Researcher: The target is aspartate 1-decarboxylase from Actinomycetes: MEVMRPMIQGKIHRARVTGADLHYVGSVTIDEDLLDAANIVEGQRVDIADIDNGKRLSTYTIAGPRGSGVVQLNGAAAHLVSVDDLVIIMAYCQVPESQVRGWKPAVAFVDEHNRIIETGDSAGRVPEESERARELGLKSAGKP

The starting design is a 68-residue minibinder: QHKVEGFALISPAEQRETLARLIRRFANAEDDYLNATGGERDRREKLAAVIDIGEFIRVVADYMRANQ

Folding the sequences together gives this model.
């Protein structure tokens, strides 16, 4: 049996939390345009790292209205974030060892309104040629 | 409890922006505490927010120093 490795499959980088609703089932509602850009489907498990408070959680996605920019934490997850926090939303998948070399995740970079400004295929790299990414101070985190 | 995990996943420029955001949030939390009108419980909750933000600022500043 071939070894399977957990690999980042999709990522939404520095999205802004637009809502936190304690009176809903535990989940995260995300603008479906963002889900599509990160190759994440409704119901998929995601990890959310909150840049502004240092907390991390896992939950599942609900598709929100396209173009809305919605990123809303629901239920118990709403206790871990504040509206306007910046978060990293990540989905992992299992990749066969034979496909790990050269694996490319779907990465979405967004502005302050959660509008897609760039997409990429490197887990830690921001497109340095992007004038918009440069204006927002986005830089690549990873190395070769 | 504060961890640098998400903070460590962003670029140095993004880290500096985050620190600036945290400092602004700290100042706002201090204003909320100093202007609190909702009684003893309200004041304690606002003070707790000031302390919580301040602790995270220290954590990220220590991380940045260690990695500069």
């Amino acid at each position: 049996m071939e070894v399977m490795r957990p690999m980042i499959q999709g990522k939404i980088h520095r999205a802004r939390v637009t809502g936190a609703d304690l009176h809903y089932v535990g989940s995260v509602t995300i603008d479906e345009d963002l889900l599509d850009a990160a190759n994440i489907v409704e119901g998929q498990r995601v990890d959310i790292a909150d840049i502004d408070n240092g907390k991390r959680l896992s939950t599942y996605t609900i598709a929100g209205p396209r173009g809305s920019g919605v990123v809303q934490l629901n239920g118990a997850a709403a206790h871990l974030v504040s509206v306007d926090d910046l978060v990293i939303i990540m989905a992992y998948c299992q990749v066969p060892e034979s496909q790990v070399r050269g694996w490319k995740p779907a990465v979405a970079f967004v502005d302050e309104h959660n509008r897609i400004i760039e997409t990429g295929d490197s887990a830690g790299r921001v497109p340095e040629e992007s004038e918009r990414a440069r204006e927002l101070g986005l830089k690549s985190a990873g190395k070769p | 409890q504060h961890k640098v995990e998400g903070f460590a996943l962003i670029s140095p420029a993004e880290q500096r922006e985050t620190l600036a955001r945290l400092i602004r949030r700290f100042a706002n939390a201090e204003d909320d505490y100093l202007n609190a009108t909702g009684g003893e419980r309200d004041r304690r909750e606002k003070l707790a927010a000031v302390i919580d933000i301040g602790e995270f600022i220290r954590v990220v500043a220590d991380y940045m120093r260690a990695n500069q």

Where do they meet?

Modeller: The site spans target strands carrying H13, R14, R56, D84, D85, L86, I88 and M90, and a loop of I51, D52 and N53, followed by G54. All three binder helices reach it. The structures and binding effects here are computed estimates, which experiments would have to confirm.

Researcher: Binder F56, in helix 3, rests against target D52, N53 and G54. What does F56N do?

Modeller: The mutant is a poorer predicted binder. Asparagine keeps D52 and N53 but loses G54, and binder H2 loses its hydrogen bond to the target's N53 backbone. The smaller side chain probably covers too little of the loop. F56 stays.

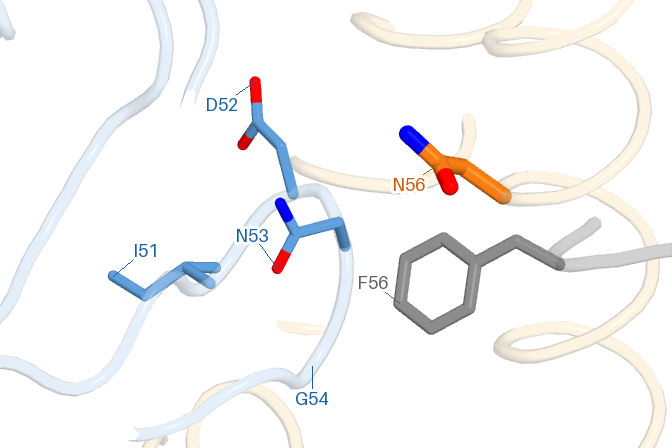
F56N beside target I51 to G54, with the old side chain gray, the new one orange and target residues blue. These views use one predicted model apiece and draw its polar contacts as dashes; the text goes by what most predictions agree on, which may be fewer bonds.

Researcher: Binder F7 grazes target I51, S11 lies against K139, and A13 against G137 and K139. What about F7A, S11G and A13Q together?

Modeller: That is computed to be strongly unfavorable, and no reliable bound structure emerges. Removing a ring and making a loop more flexible could both cost something, but no single substitution can be blamed.

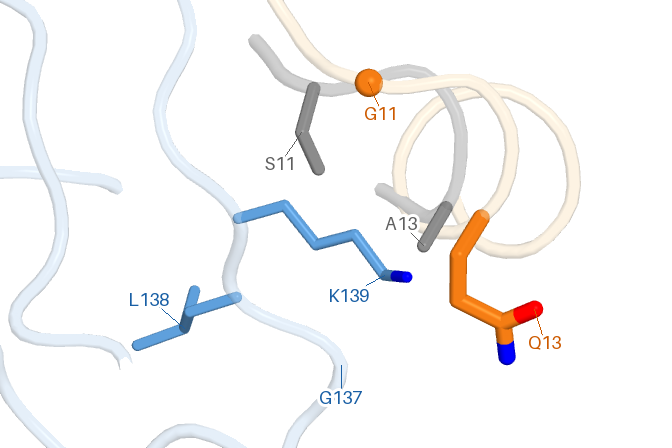
S11G and A13Q, overlaid on the earlier pose, near target G137, L138 and K139.

Researcher: Take binder S11, against target K139, and F56, on the target's D52 to G54 stretch. How do S11T and F56Y fare?

Modeller: The mutant is more likely to bind, by the model, and becomes the working design. T11 sits against target V126 instead. Y56 keeps the phenylalanine's contacts, adds packing on target I51 and hydrogen bonds to its backbone. A ring with a hydroxyl plausibly suits a loop with exposed backbone, though T11 may share the credit.

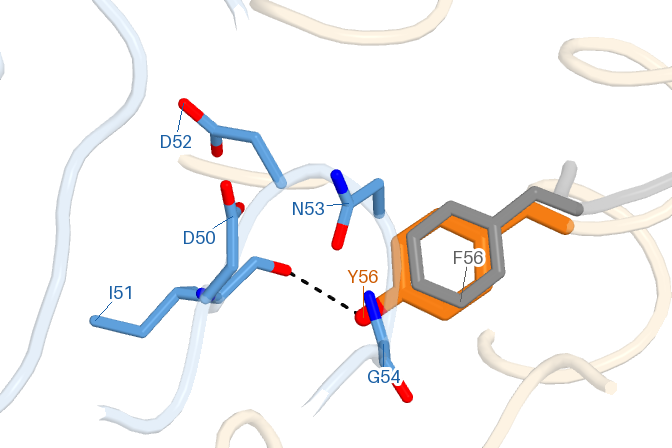
F56Y beside target D50 to G54.

Researcher: Binder K3, in helix 1, makes a backbone-to-backbone hydrogen bond with target G54. And K3R?

Modeller: It gives a better predicted binder and is carried forward. R3 hydrogen bonds to the target's N53 backbone, while binder H2 gives up its bond there and binder E5 stops packing on target R56. Arginine's branched donor group may suit that backbone better while keeping the positive charge.

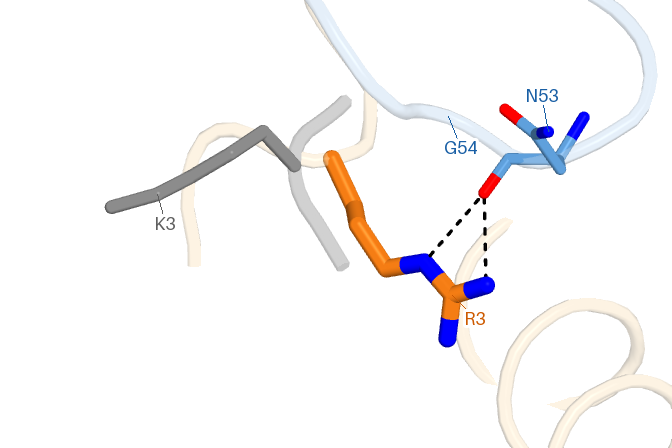
K3R beside target N53 and G54.

Researcher: Binder E5 forms a salt bridge with target R56. Binder E14 forms one with target R14, packs against it and hydrogen bonds to H13. What follows from E5L with E14W?

Modeller: By the model, binding becomes far less likely, with no dependable placement on the target. Both substitutions put hydrophobic groups where acids faced arginines, a plausible cost, though their effects can't be separated.

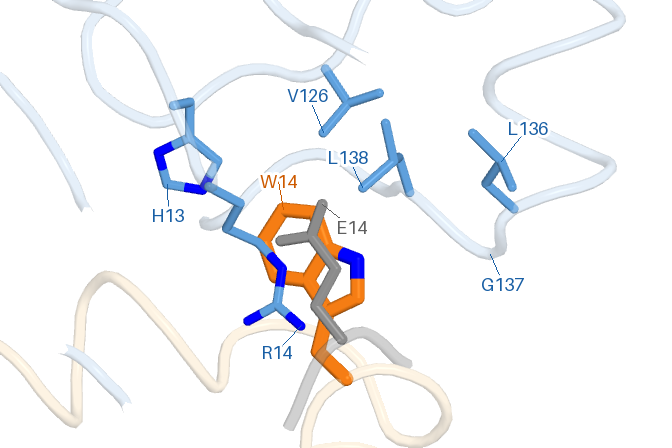
E14W near target H13, R14, V126 and L136 to L138.

Researcher: Besides binder E14's hold on target H13 and R14, binder E17 has a salt bridge to R14. Suppose we have E14Y and E17A?

Modeller: The mutant is a much poorer predicted binder. Y14 packs on target R14, L136 and G137 and bonds to the L136 backbone, while A17 makes no lasting contact. Binder L9 loses target M90, and binder I10 loses H13. The new contacts apparently can't replace the polar ones, and the bulky ring may disturb the fit.

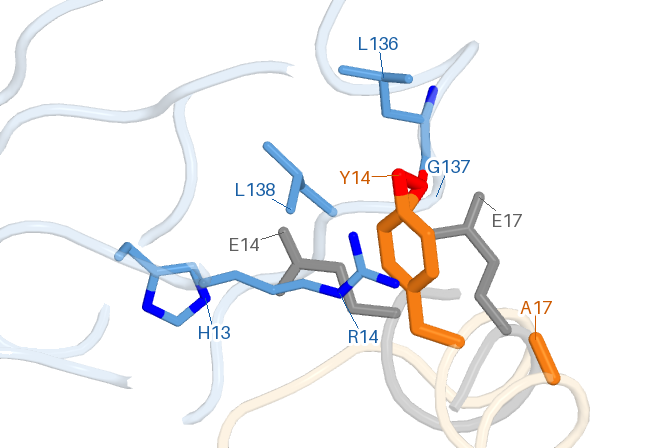
E14Y and E17A near target H13, R14 and L136 to L138.

Researcher: Binder R3 bonds to the target's N53 backbone. What does R3Q do?

Modeller: It is computed to be highly unfavorable. Q3 makes the backbone bond to target G54 that lysine made, and binder E5 packs on target R56 again. Those contacts don't explain so large a drop. Lysine and arginine are both positive, so charge may matter near this acidic part of the target.

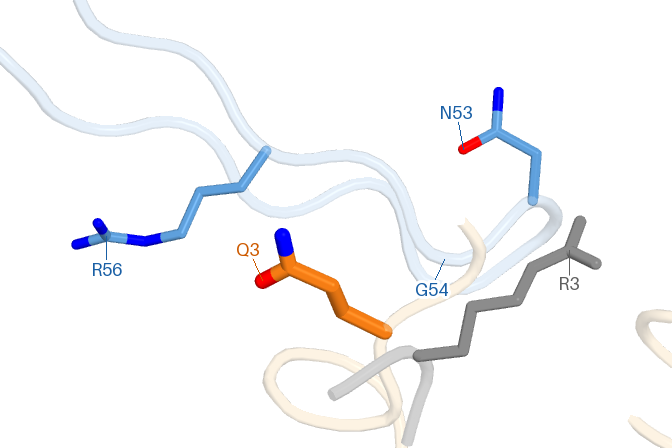
R3Q near target N53, G54 and R56.

Researcher: Binder T18 touches target I51, and Y56 covers I51 to G54 with a bond to the I51 backbone. How about T18H and Y56L?

Modeller: This mutant is less likely to bind, by the model. H18 packs on target I51 and D52 and hydrogen bonds to both, but L56 reaches only N53. Losing the ring probably outweighs the histidine's gains, which would fit F56N, although neither substitution appears alone.

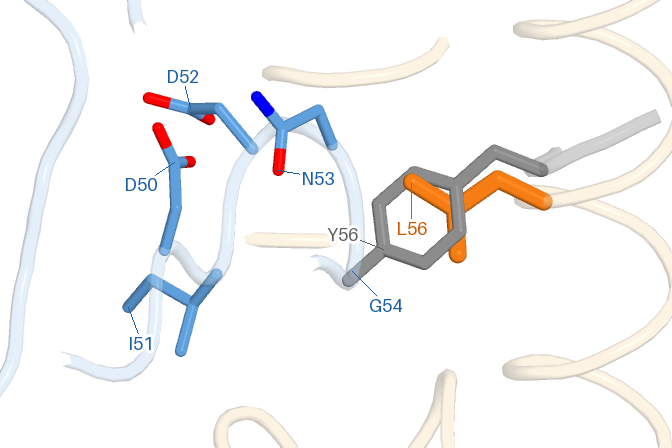
Y56L beside target D50 to G54.

Researcher: Binder E14 and E17 pair with target R14, and Y56 lies along the I51 loop. What happens with E14S, E17W and Y56N?

Modeller: The combination is a far poorer predicted binder, with no trustworthy complex. It removes both acids and the ring at once, so two separate patches probably suffer.

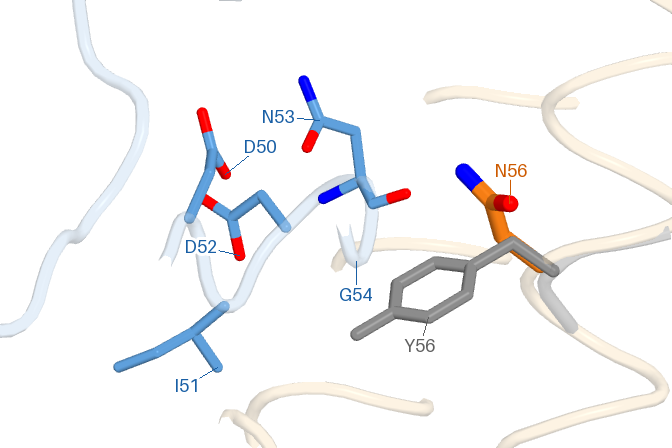
Y56N, overlaid on the earlier pose, beside target D50 to G54.

Researcher: Binder A61, in helix 3, has no lasting contact with the target. And A61S?

Modeller: The computed effect is about neutral, so the working design stands. Serine makes no contact either, although binder I10 loses target H13. A small change away from the interface presumably matters little.

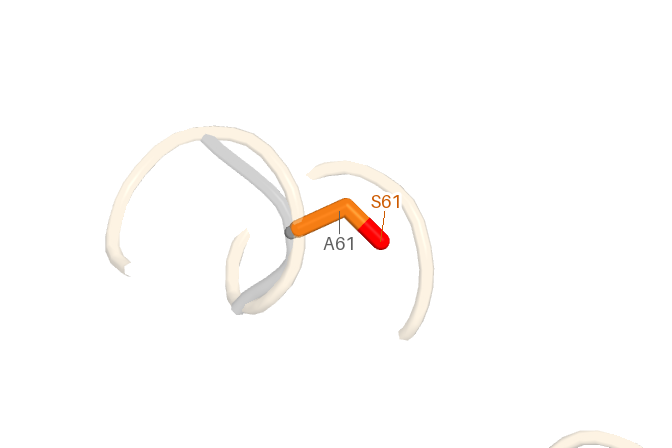
A61S, with no target residue close enough to draw.

Researcher: Binder E14 engages target H13 and R14, and binder L22 leans on target D52. What of E14Q with L22K?

Modeller: Binding is much less likely, by the model, and the binder finds no convincing position. Glutamine keeps glutamate's shape without its charge, and lysine might upset packing between the binder's helices. Either could be responsible.

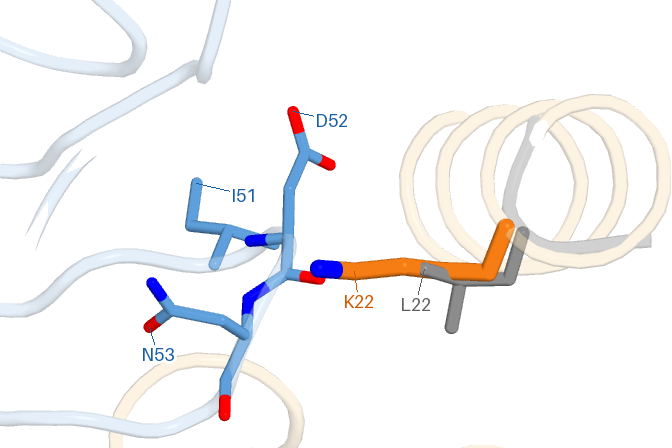
L22K, overlaid on the earlier pose, near target I51, D52 and N53.

Researcher: In the working design, binder A13 no longer touches the target consistently. What does A13K do?

Modeller: Predicted binding is essentially unchanged, and alanine stays. Lysine forms no stable contact, so it probably points into solvent.

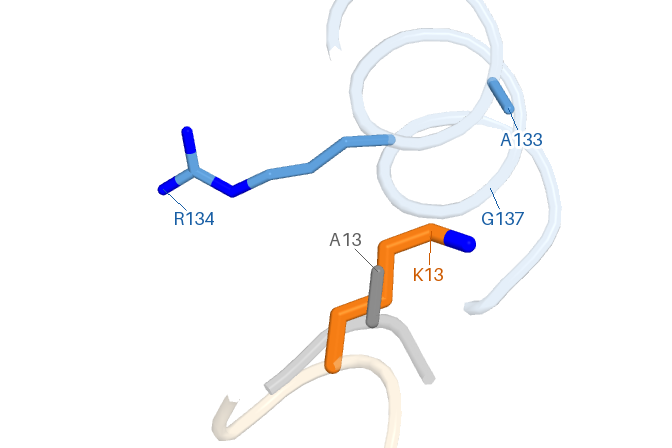
A13K near target A133, R134 and G137.

Researcher: With binder A13 free of contacts and E17 paired with target R14, how do A13G and E17M fare?

Modeller: The mutant is about as likely to bind, by the model, and isn't adopted. G13 brushes target G137 and L138, and M17 packs on L136. Binder E14 gains packing on target H13 but loses its own salt bridge to R14. So those salt bridges seem replaceable, perhaps offset by the new packing.

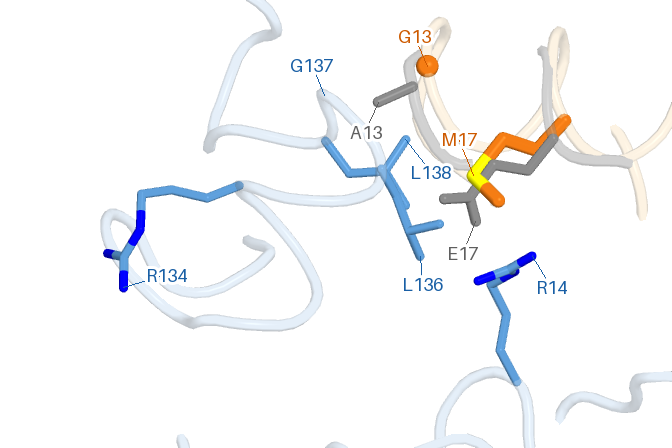
E17M and A13G near target R14, R134 and L136 to L138.

Researcher: Binder L9 sits on target I88 and M90. Binder R21 makes a salt bridge with target D52, bonds to the D84 backbone and packs on L86. What about L9F and R21A?

Modeller: The pair is computed to be very unfavorable. F9 keeps only I88, and A21 loses all the arginine's contacts. Binder L22 leaves target D52, and binder E14 drops its bond to H13 while gaining a salt bridge to R134. Losing R21's network is a likely cause, but the larger ring may also fit badly.

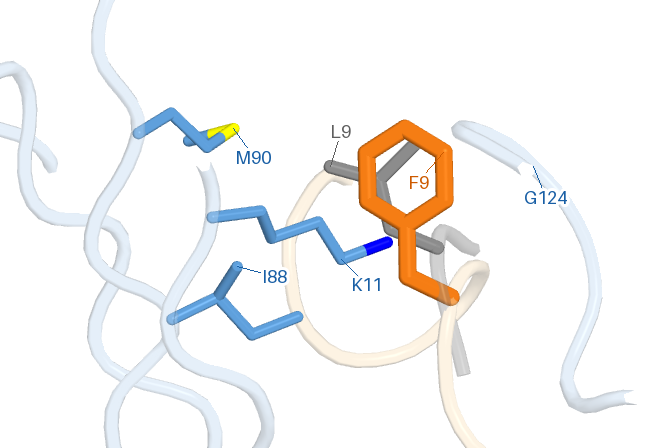
L9F near target K11, I88, M90 and G124.

Researcher: Binder F7 only skims target I51, while binder D31 and A49 make no regular contact. What comes of F7M, D31R and A49V?

Modeller: The mutant is a better predicted binder and becomes the working design. M7 packs on target I51, and binder E14 gains packing on H13, although binder E5 loses its salt bridge to target R56. Flexible methionine may settle against I51 more easily than a rigid ring. R31 and V49 stay clear of the target, but could contribute through charge or folding.

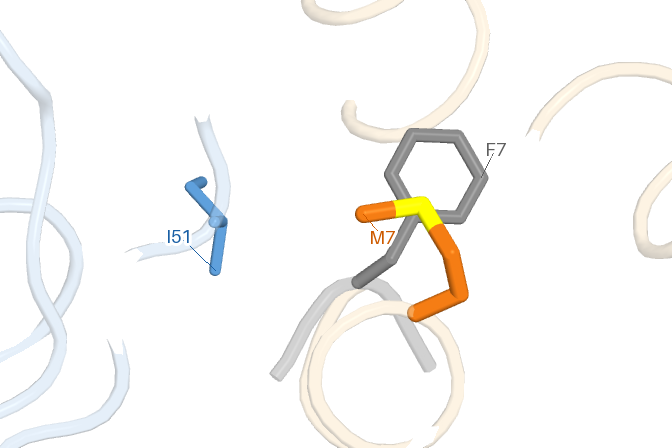
F7M beside target I51.

Researcher: Binder M7 rests on target I51, L9 on I88 and M90, and R21 links D52, D84 and L86. And M7R, L9V and R21K?

Modeller: By the model, this mutant is far less likely to bind, and no credible complex forms. A charge beside I51, a shorter hydrophobic side chain and the loss of arginine's branched tip could each contribute.

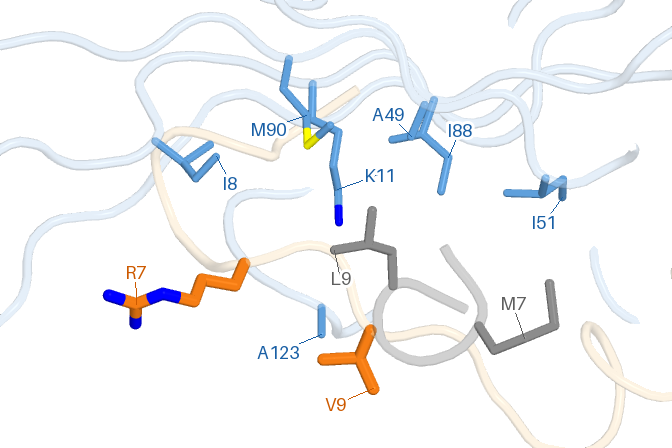
L9V and M7R, overlaid on the earlier pose, near target A49, I51, I88 and M90.

Researcher: Which design comes out best overall?

Modeller: The one carrying K3R, F7M, S11T, D31R, A49V and F56Y. It is a much better predicted binder than the start, with a confidently modelled interface: QHRVEGMALITPAEQRETLARLIRRFANAERDYLNATGGERDRREKLAVVIDIGEYIRVVADYMRANQ

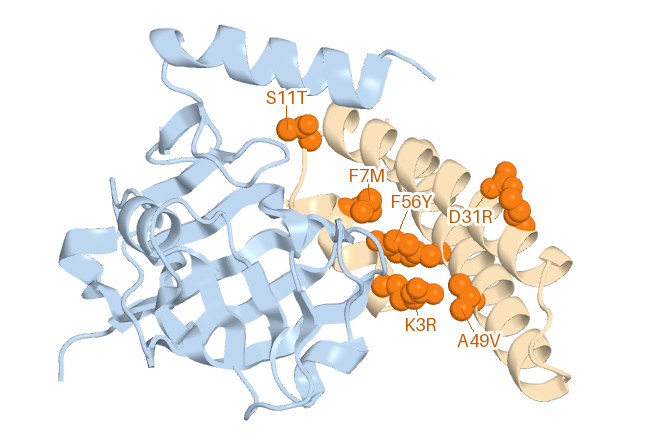
The final complex, with the target pale blue, the binder pale orange and side chains differing from the start as orange spheres.

Researcher: So what does this target want from a binder?

Modeller: The predictions favor close coverage of the target's I51 to G54 stretch: an aromatic side chain at binder position 56, probably best as tyrosine, arginine at 3 and, less certainly, methionine at 7. They favor keeping binder R21 and R25 against target D52, D84 and D85, with L22 alongside, though R25 is never varied. Binder L9 suits the hydrophobic target pair I88 and M90, and binder I10 and E14 suit the patch around target R14. Every mutant replacing binder L9, E14 or R21 fares far worse, but always with other substitutions present.

Binder positions 13 and 61 appear tolerant, and 17 can take methionine alongside A13G. The predictions argue against glutamine at 3, smaller nonaromatic side chains at 56, and giving up established polar networks for bulk, even when fresh contacts appear.